The target was the periplasmic component of a mercuric transport protein from Betaproteobacteria, and the binder was a nanobody (VHH).

Target sequence: MRNILMIAATNLWVSVALAGAPQTVTLDVKNMYCDLCPVTVRKSLEHVPGVAEAKVDFAQKTATVKFDPDRATAAVLVKATTDAGFPSAVHK

Starting nanobody: QVQLQESGGGLVQAGGSLRLSCAASGIVSRKSARAWYRQTPGKQRERIAIINANGKTYYVDSVKGRFTISRDDAKNTMYLQMNSLIPEDTAVYYCNLLQAEDSDVYNFWGRGTQVTVSS

Computed backbone of the complex, before any changes:
Amino acid sequence: MRNILMIAATNLWVSVALAGAPQTVTLDVKNMYCDLCPVTVRKSLEHVPGVAEAKVDFAQKTATVKFDPDRATAAVLVKATTDAGFPSAVHK
Amino acid sequence: QVQLQESGGGLVQAGGSLRLSCAASGIVSRKSARAWYRQTPGKQRERIAIINANGKTYYVDSVKGRFTISRDDAKNTMYLQMNSLIPEDTAVYYCNLLQAEDSDVYNFWGRGTQVTVSS
């Protein structure tokens, strides 16, 4: 009795996930005590590759950042504002 | 393009005073915001004083009443008068200048000057 070896070609559909859906993070930002501070913070975030949008609320001392999670992380965003002179942390 | 150079750092006894200077080269707007930061090893750089274009100042609590920021626009120079110094004031001090141009902002940093306060 000879076994016929059938190699079943499995059609493995690799689901290509869309490039990561944009994520939004809010940062609590220190040192925003000047007229040019909000724009400086915004520009520091906008220079990060993968950031689509950064909005700074001067009254609340926050920055809201929309970004591609495959290209940027919250830690990189925190470092960007910190290096510009505005230490930040992810809002809880 | 603006370049910043700090001077006036050094070694001082506790209770003593120092005056730091920061000279700016290039074109500096009167609408610039100017600040002093300091950094100790292993810590983030801390803004300790800022003076806005309108002359309004802000200080962190640890230096308030002891340190005074000022500016001389005619000389393109800013100052930090540091009185009643304590060993905890030991740090590298950086001057900082924010300047708007058109729709952009430029963030300039000095190279830093060491201040050491001995007990």

The site comprised the target's loop around Tyr33, Cys34 and Asp35, a helix carrying Leu36, Thr40 and Lys43, and a second stretch from Thr82 to Pro87. Numbering runs sequentially along each chain rather than following an antibody scheme. All structures and binding effects were predicted from computer models, and none was measured.

## Trial 1: N107I

The binder's Asn107, in CDR3, lay against the target's Thr40 and hydrogen-bonded to the backbone of Ala84. Due to N107I, the predicted interaction was undermined. Isoleucine touched both residues, but its side chain cannot hydrogen-bond, which probably explains the loss. The binder's Leu98 and Val105 also lost contact with the target's Thr40 and Lys43, respectively.

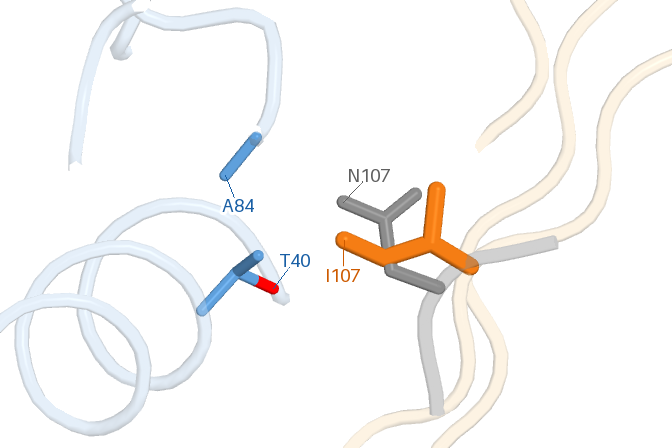
N107I beside the target's Thr40 and Ala84, with the old side chain gray, the new one orange and target residues blue. Throughout, dashed lines are the polar contacts of just the one model drawn; the text follows the consensus of the predictions, so the two can differ.

## Trial 2: A33W

In CDR1, the binder's Ala33 touched the target's Cys34. In simulations of the complex, the A33W variant was predicted to bind less favorably than the working design. Tryptophan kept that contact, reached Leu36 and hydrogen-bonded to Asp35. However, the binder's Asn52 and Tyr58 lost their hold on the same target loop, suggesting that the bulky ring displaced CDR2.

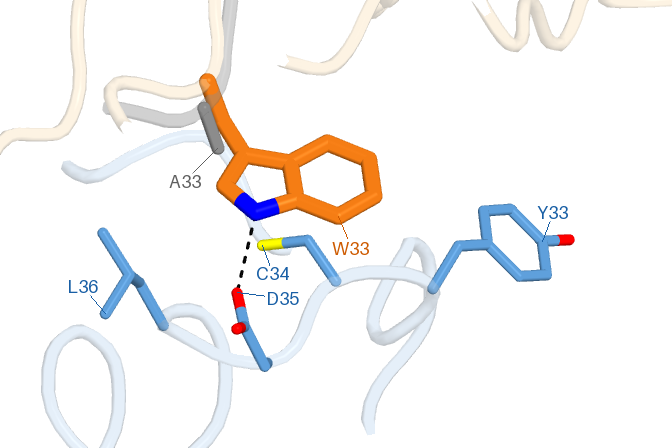
A33W with the target's Tyr33, Cys34, Asp35 and Leu36.

## Trial 3: L98I

The binder's Leu98, in CDR3, rested against the target's Leu36 and Thr40. The L98I change seemed to do little to predicted binding, and it was not kept. Isoleucine retained Leu36 and traded Thr40 for Phe86, so a similarly sized aliphatic side chain apparently suited this hydrophobic patch equally well.

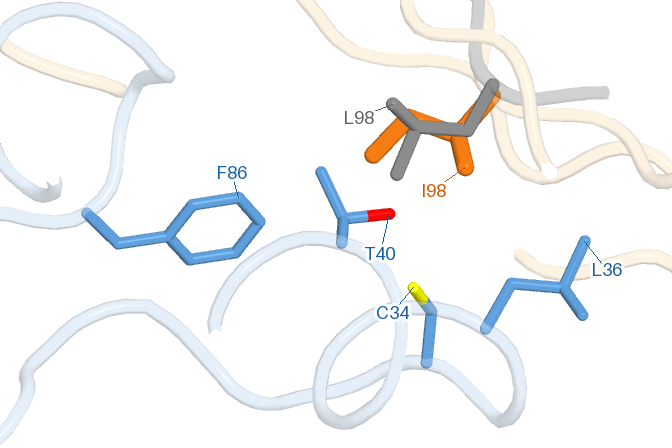
L98I with the target's Leu36, Thr40 and Phe86.

## Trial 4: L98N

The same leucine, next to the target's Leu36 and Thr40, became asparagine. For the L98N variant, the modelled interface bound far worse. No reliable binding arrangement emerged, so its contacts are unknown. Burying a polar amide against hydrophobic side chains was probably costly.

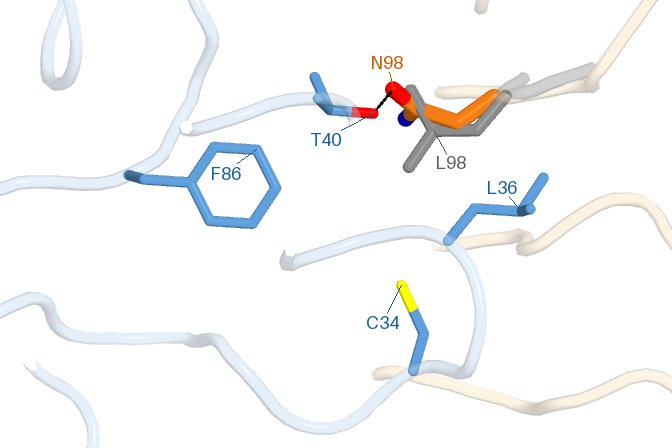
L98N with the target's Leu36, Thr40 and Phe86.

## Trial 5: N52E

In CDR2, the binder's Asn52 touched the target's Cys34 and hydrogen-bonded to the backbone of Tyr33. Due to N52E, the predicted interaction was reinforced, and this became the working design. Glutamate kept Cys34 and bonded to the backbone of Asp35 instead, while the binder's Ala33 and Leu98 lost Cys34 and Thr40, respectively. The longer side chain may have reached a better hydrogen bond, enough to outweigh the nearby negative charge of Asp35.

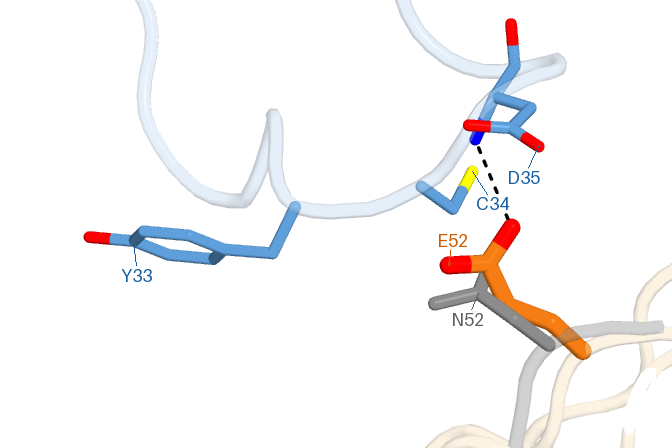
N52E with the target's Tyr33, Cys34 and Asp35.

## Trial 6: K31H

The binder's Lys31, in CDR1, only grazed the target's Leu36. In simulations, the K31H variant was predicted to bind about as favorably as the working design, which stayed unchanged. Histidine made fuller contact with Leu36, but this apparently added little.

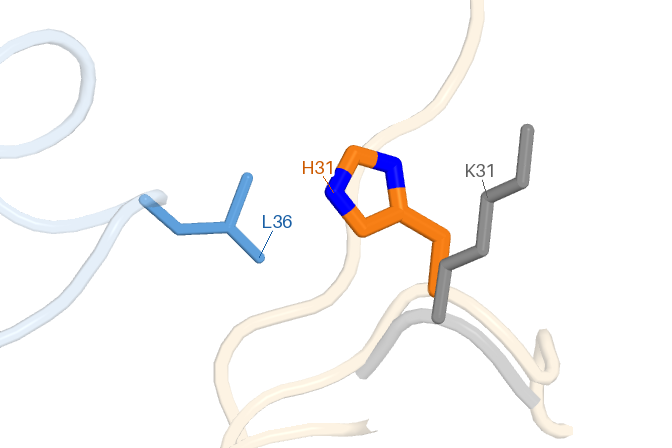
K31H beside the target's Leu36.

## Trial 7: N107Y

Tyrosine replaced the binder's Asn107, the hydrogen-bond partner of the target's Ala84 backbone. The N107Y change seemed to hurt predicted binding badly, leaving no dependable model of the complex. As with isoleucine, losing the amide's bond was a likely cause, and the large ring may also have crowded the site.

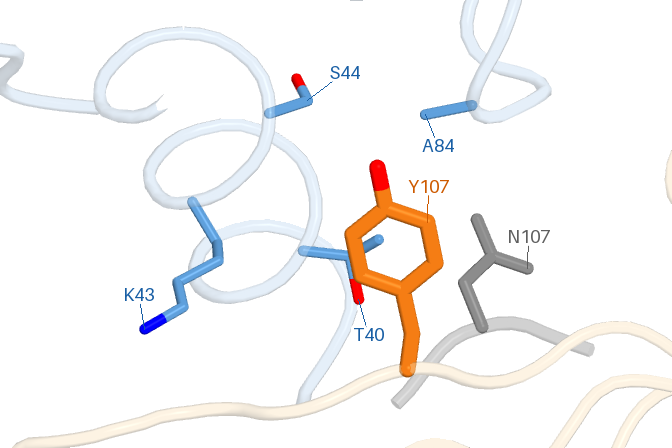
N107Y with the target's Thr40, Lys43 and Ala84.

## Trial 8: L98H

Histidine replaced the binder's Leu98, which in the working design contacted the target's Leu36. For the L98H variant, the interface was predicted to bind far worse, and its placement was uncertain. Together with the asparagine and isoleucine results, this suggested that the position needs a nonpolar side chain.

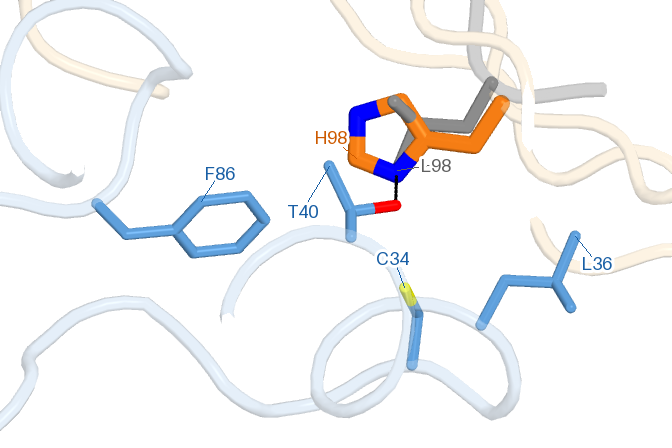
L98H with the target's Leu36, Thr40 and Phe86.

## Trial 9: L98I, A100D and N107Q

The binder's Leu98 and Ala100 both touched the target's Leu36, while its Asn107 bonded to the Ala84 backbone. Due to these three CDR3 replacements, the predicted interaction was severely undermined, with no trustworthy binding geometry. L98I alone had been tolerated in the starting design. A new charge beside Leu36 or an overlong amide at 107 was therefore more suspect, though neither was tested alone.

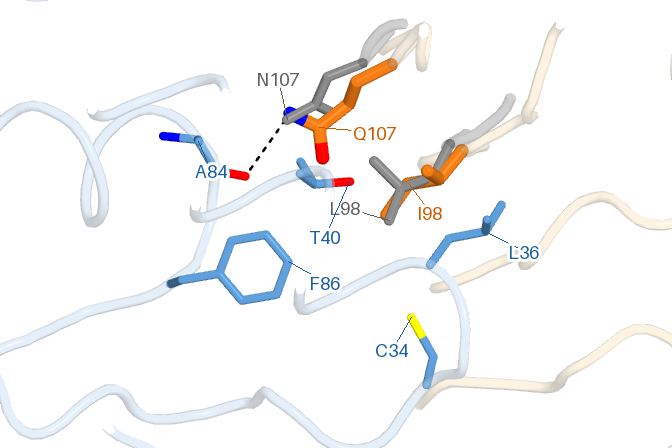
L98I and N107Q with the target's Leu36, Thr40, Ala84 and Phe86.

## Trial 10: I50M, Y58S and L98N

The binder's Ile50 and Tyr58, both in CDR2, contacted the target's Cys34 and Tyr33, respectively, and its Leu98 contacted Leu36. In simulations, the triple variant was predicted to bind far less favorably than the working design and could not be placed reliably. L98N alone had done the same to the starting design, so little could be learned about the other two replacements.

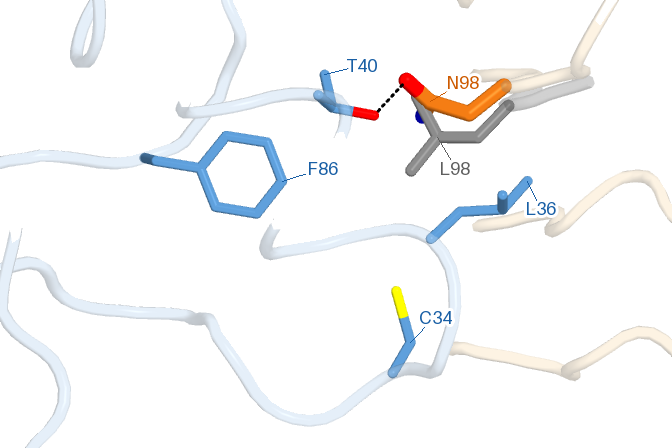
L98N with the target's Cys34, Leu36 and Phe86.

## Trial 11: A33Y, S103Y and N107L

The binder's Ala33 and Ser103 (CDR3) merely brushed the target's Leu36 and Lys43, respectively, while its Asn107 bonded to the Ala84 backbone. The combined change seemed to hurt predicted binding greatly, and no convincing complex emerged. A bulky ring at 33 and loss of the amide at 107 both echoed earlier setbacks, but their effects could not be separated from each other or from S103Y.

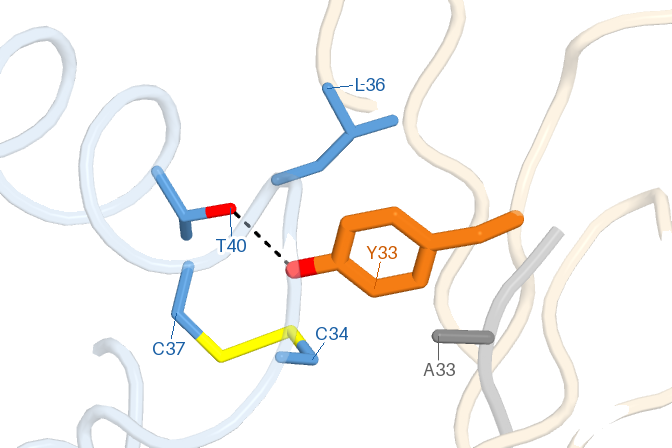
A33Y with the target's Cys34, Leu36, Cys37 and Thr40.

## Trial 12: E52L

The binder's Glu52 touched the target's Cys34 and bonded to the Asp35 backbone, close to that residue's like charge. For the E52L variant, the modelled interface bound far worse. Leucine kept Cys34 and removed the repulsion, but lost the hydrogen bond. Despite some new contacts elsewhere, the binder's Ile50 left Cys34, and its Val105 shifted from Thr40 and Lys43 to Leu36. A backbone bond from position 52, which both asparagine and glutamate supplied, probably helped seat the whole binder.

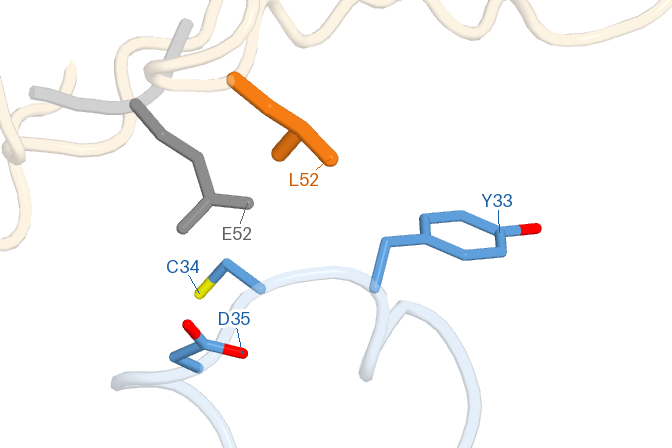
E52L with the target's Tyr33, Cys34 and Asp35.

## Trial 13: E101L

The binder's Glu101, in CDR3, had no consistent contact with the target. With E101L, the predicted interaction was essentially undisturbed, and the replacement was not kept. Leucine found no steady partner either, which probably explains why the change in chemistry mattered so little.

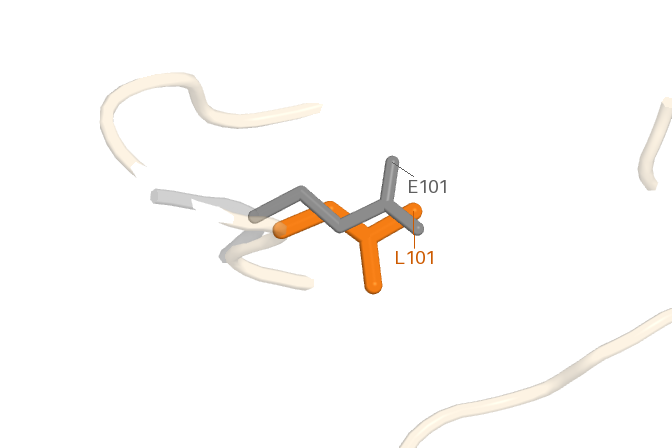
E101L, with no target residue close enough to be drawn.

## Trial 14: E52L, E101L and S103G

The binder's Glu52 engaged the target's Cys34 and Asp35, its Glu101 had no regular partner, and its Ser103 skimmed Lys43. In simulations, this variant was predicted to bind far less favorably than the working design. Leu52 touched only Cys34, while Leu101 and Gly103 made no lasting contacts. The binder's Ile50 and Val105 lost the same partners as with E52L alone, making that replacement the likely cause.

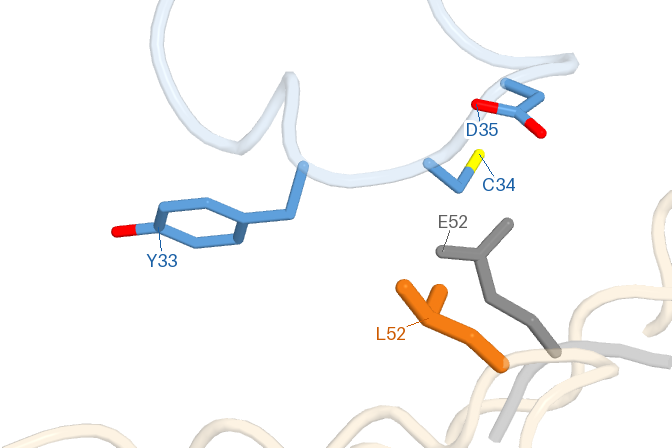
E52L with the target's Tyr33, Cys34 and Asp35.

## Trial 15: S32N, A53S and Y58K

The binder's Ser32 (CDR1) and Ala53 (CDR2) had no stable target contacts, while its Tyr58 lay against the target's Tyr33. The combined change seemed to help predicted binding, and all three replacements entered the working design. Asn32 grazed the target's Leu36, Ser53 remained without a partner, and Lys58 kept the Tyr33 contact. The binder's Lys31 also settled against Leu36, and its Leu98 regained Thr40. Lysine can lie favorably along an aromatic ring, and the overall fit may have tightened, but no single replacement could be credited.

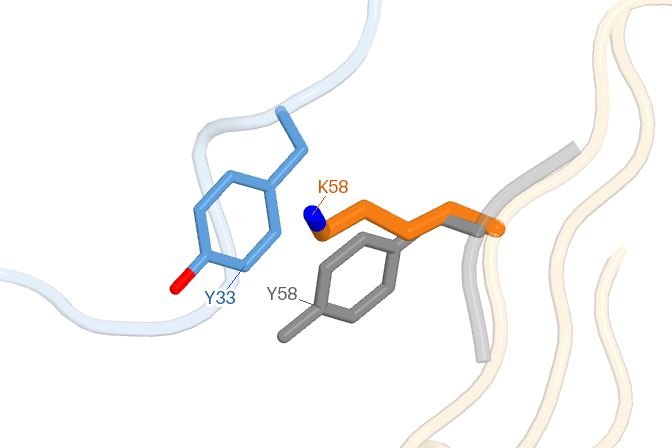
Y58K beside the target's Tyr33.

## Trial 16: I50V

The binder's Ile50 rested against the target's Cys34. For the I50V variant, the interface was predicted to bind worse, so isoleucine stayed. Valine touched the target's Tyr33 instead, and the binder's Arg47 gained a contact with Phe86. Being one carbon smaller, valine probably fell short of Cys34.

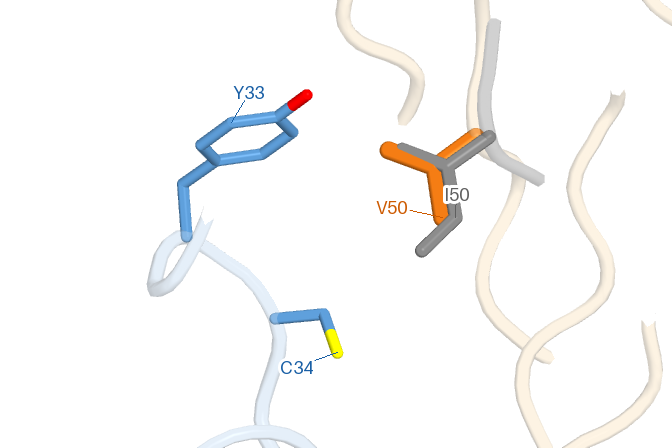
I50V with the target's Tyr33 and Cys34.

## What the target wants from a binder

The best design carried N52E, S32N, A53S and Y58K, and was predicted to bind far better than the start, with a confidently modelled interface.

Final nanobody: QVQLQESGGGLVQAGGSLRLSCAASGIVSRKNARAWYRQTPGKQRERIAIIESNGKTKYVDSVKGRFTISRDDAKNTMYLQMNSLIPEDTAVYYCNLLQAEDSDVYNFWGRGTQVTVSS

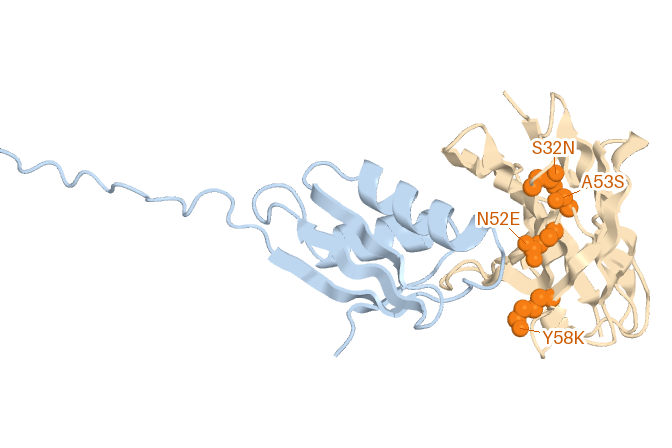
The final complex, with the target pale blue, the binder pale orange and side chains that differ from the start as orange spheres.

The predictions favored a hydrophobic contact flanked by two hydrogen bonds to the target's backbone. Binder position 98 needed leucine or isoleucine against the target's Leu36. On one side, Glu52 bonded to the Asp35 backbone, and on the other, Asn107 bonded to that of Ala84. Isoleucine was preferred over valine at binder position 50, beside Cys34, and lysine at 58, against the target's Tyr33, was favored as part of a combination.

Other binder contacts were never varied, so their importance remained untested. Asp104 formed a salt bridge with the target's Lys43, and Val105 lay along the same helix. In the framework, Tyr37 and Trp109 met the target's Gly85, and Arg47 bonded to the backbone of its Asn31.

The predictions argued against polar side chains at binder position 98, hydrophobic ones at 52 or 107, and a bulky ring at 33. The single replacements tried at 31 and 101 offered no clear gain.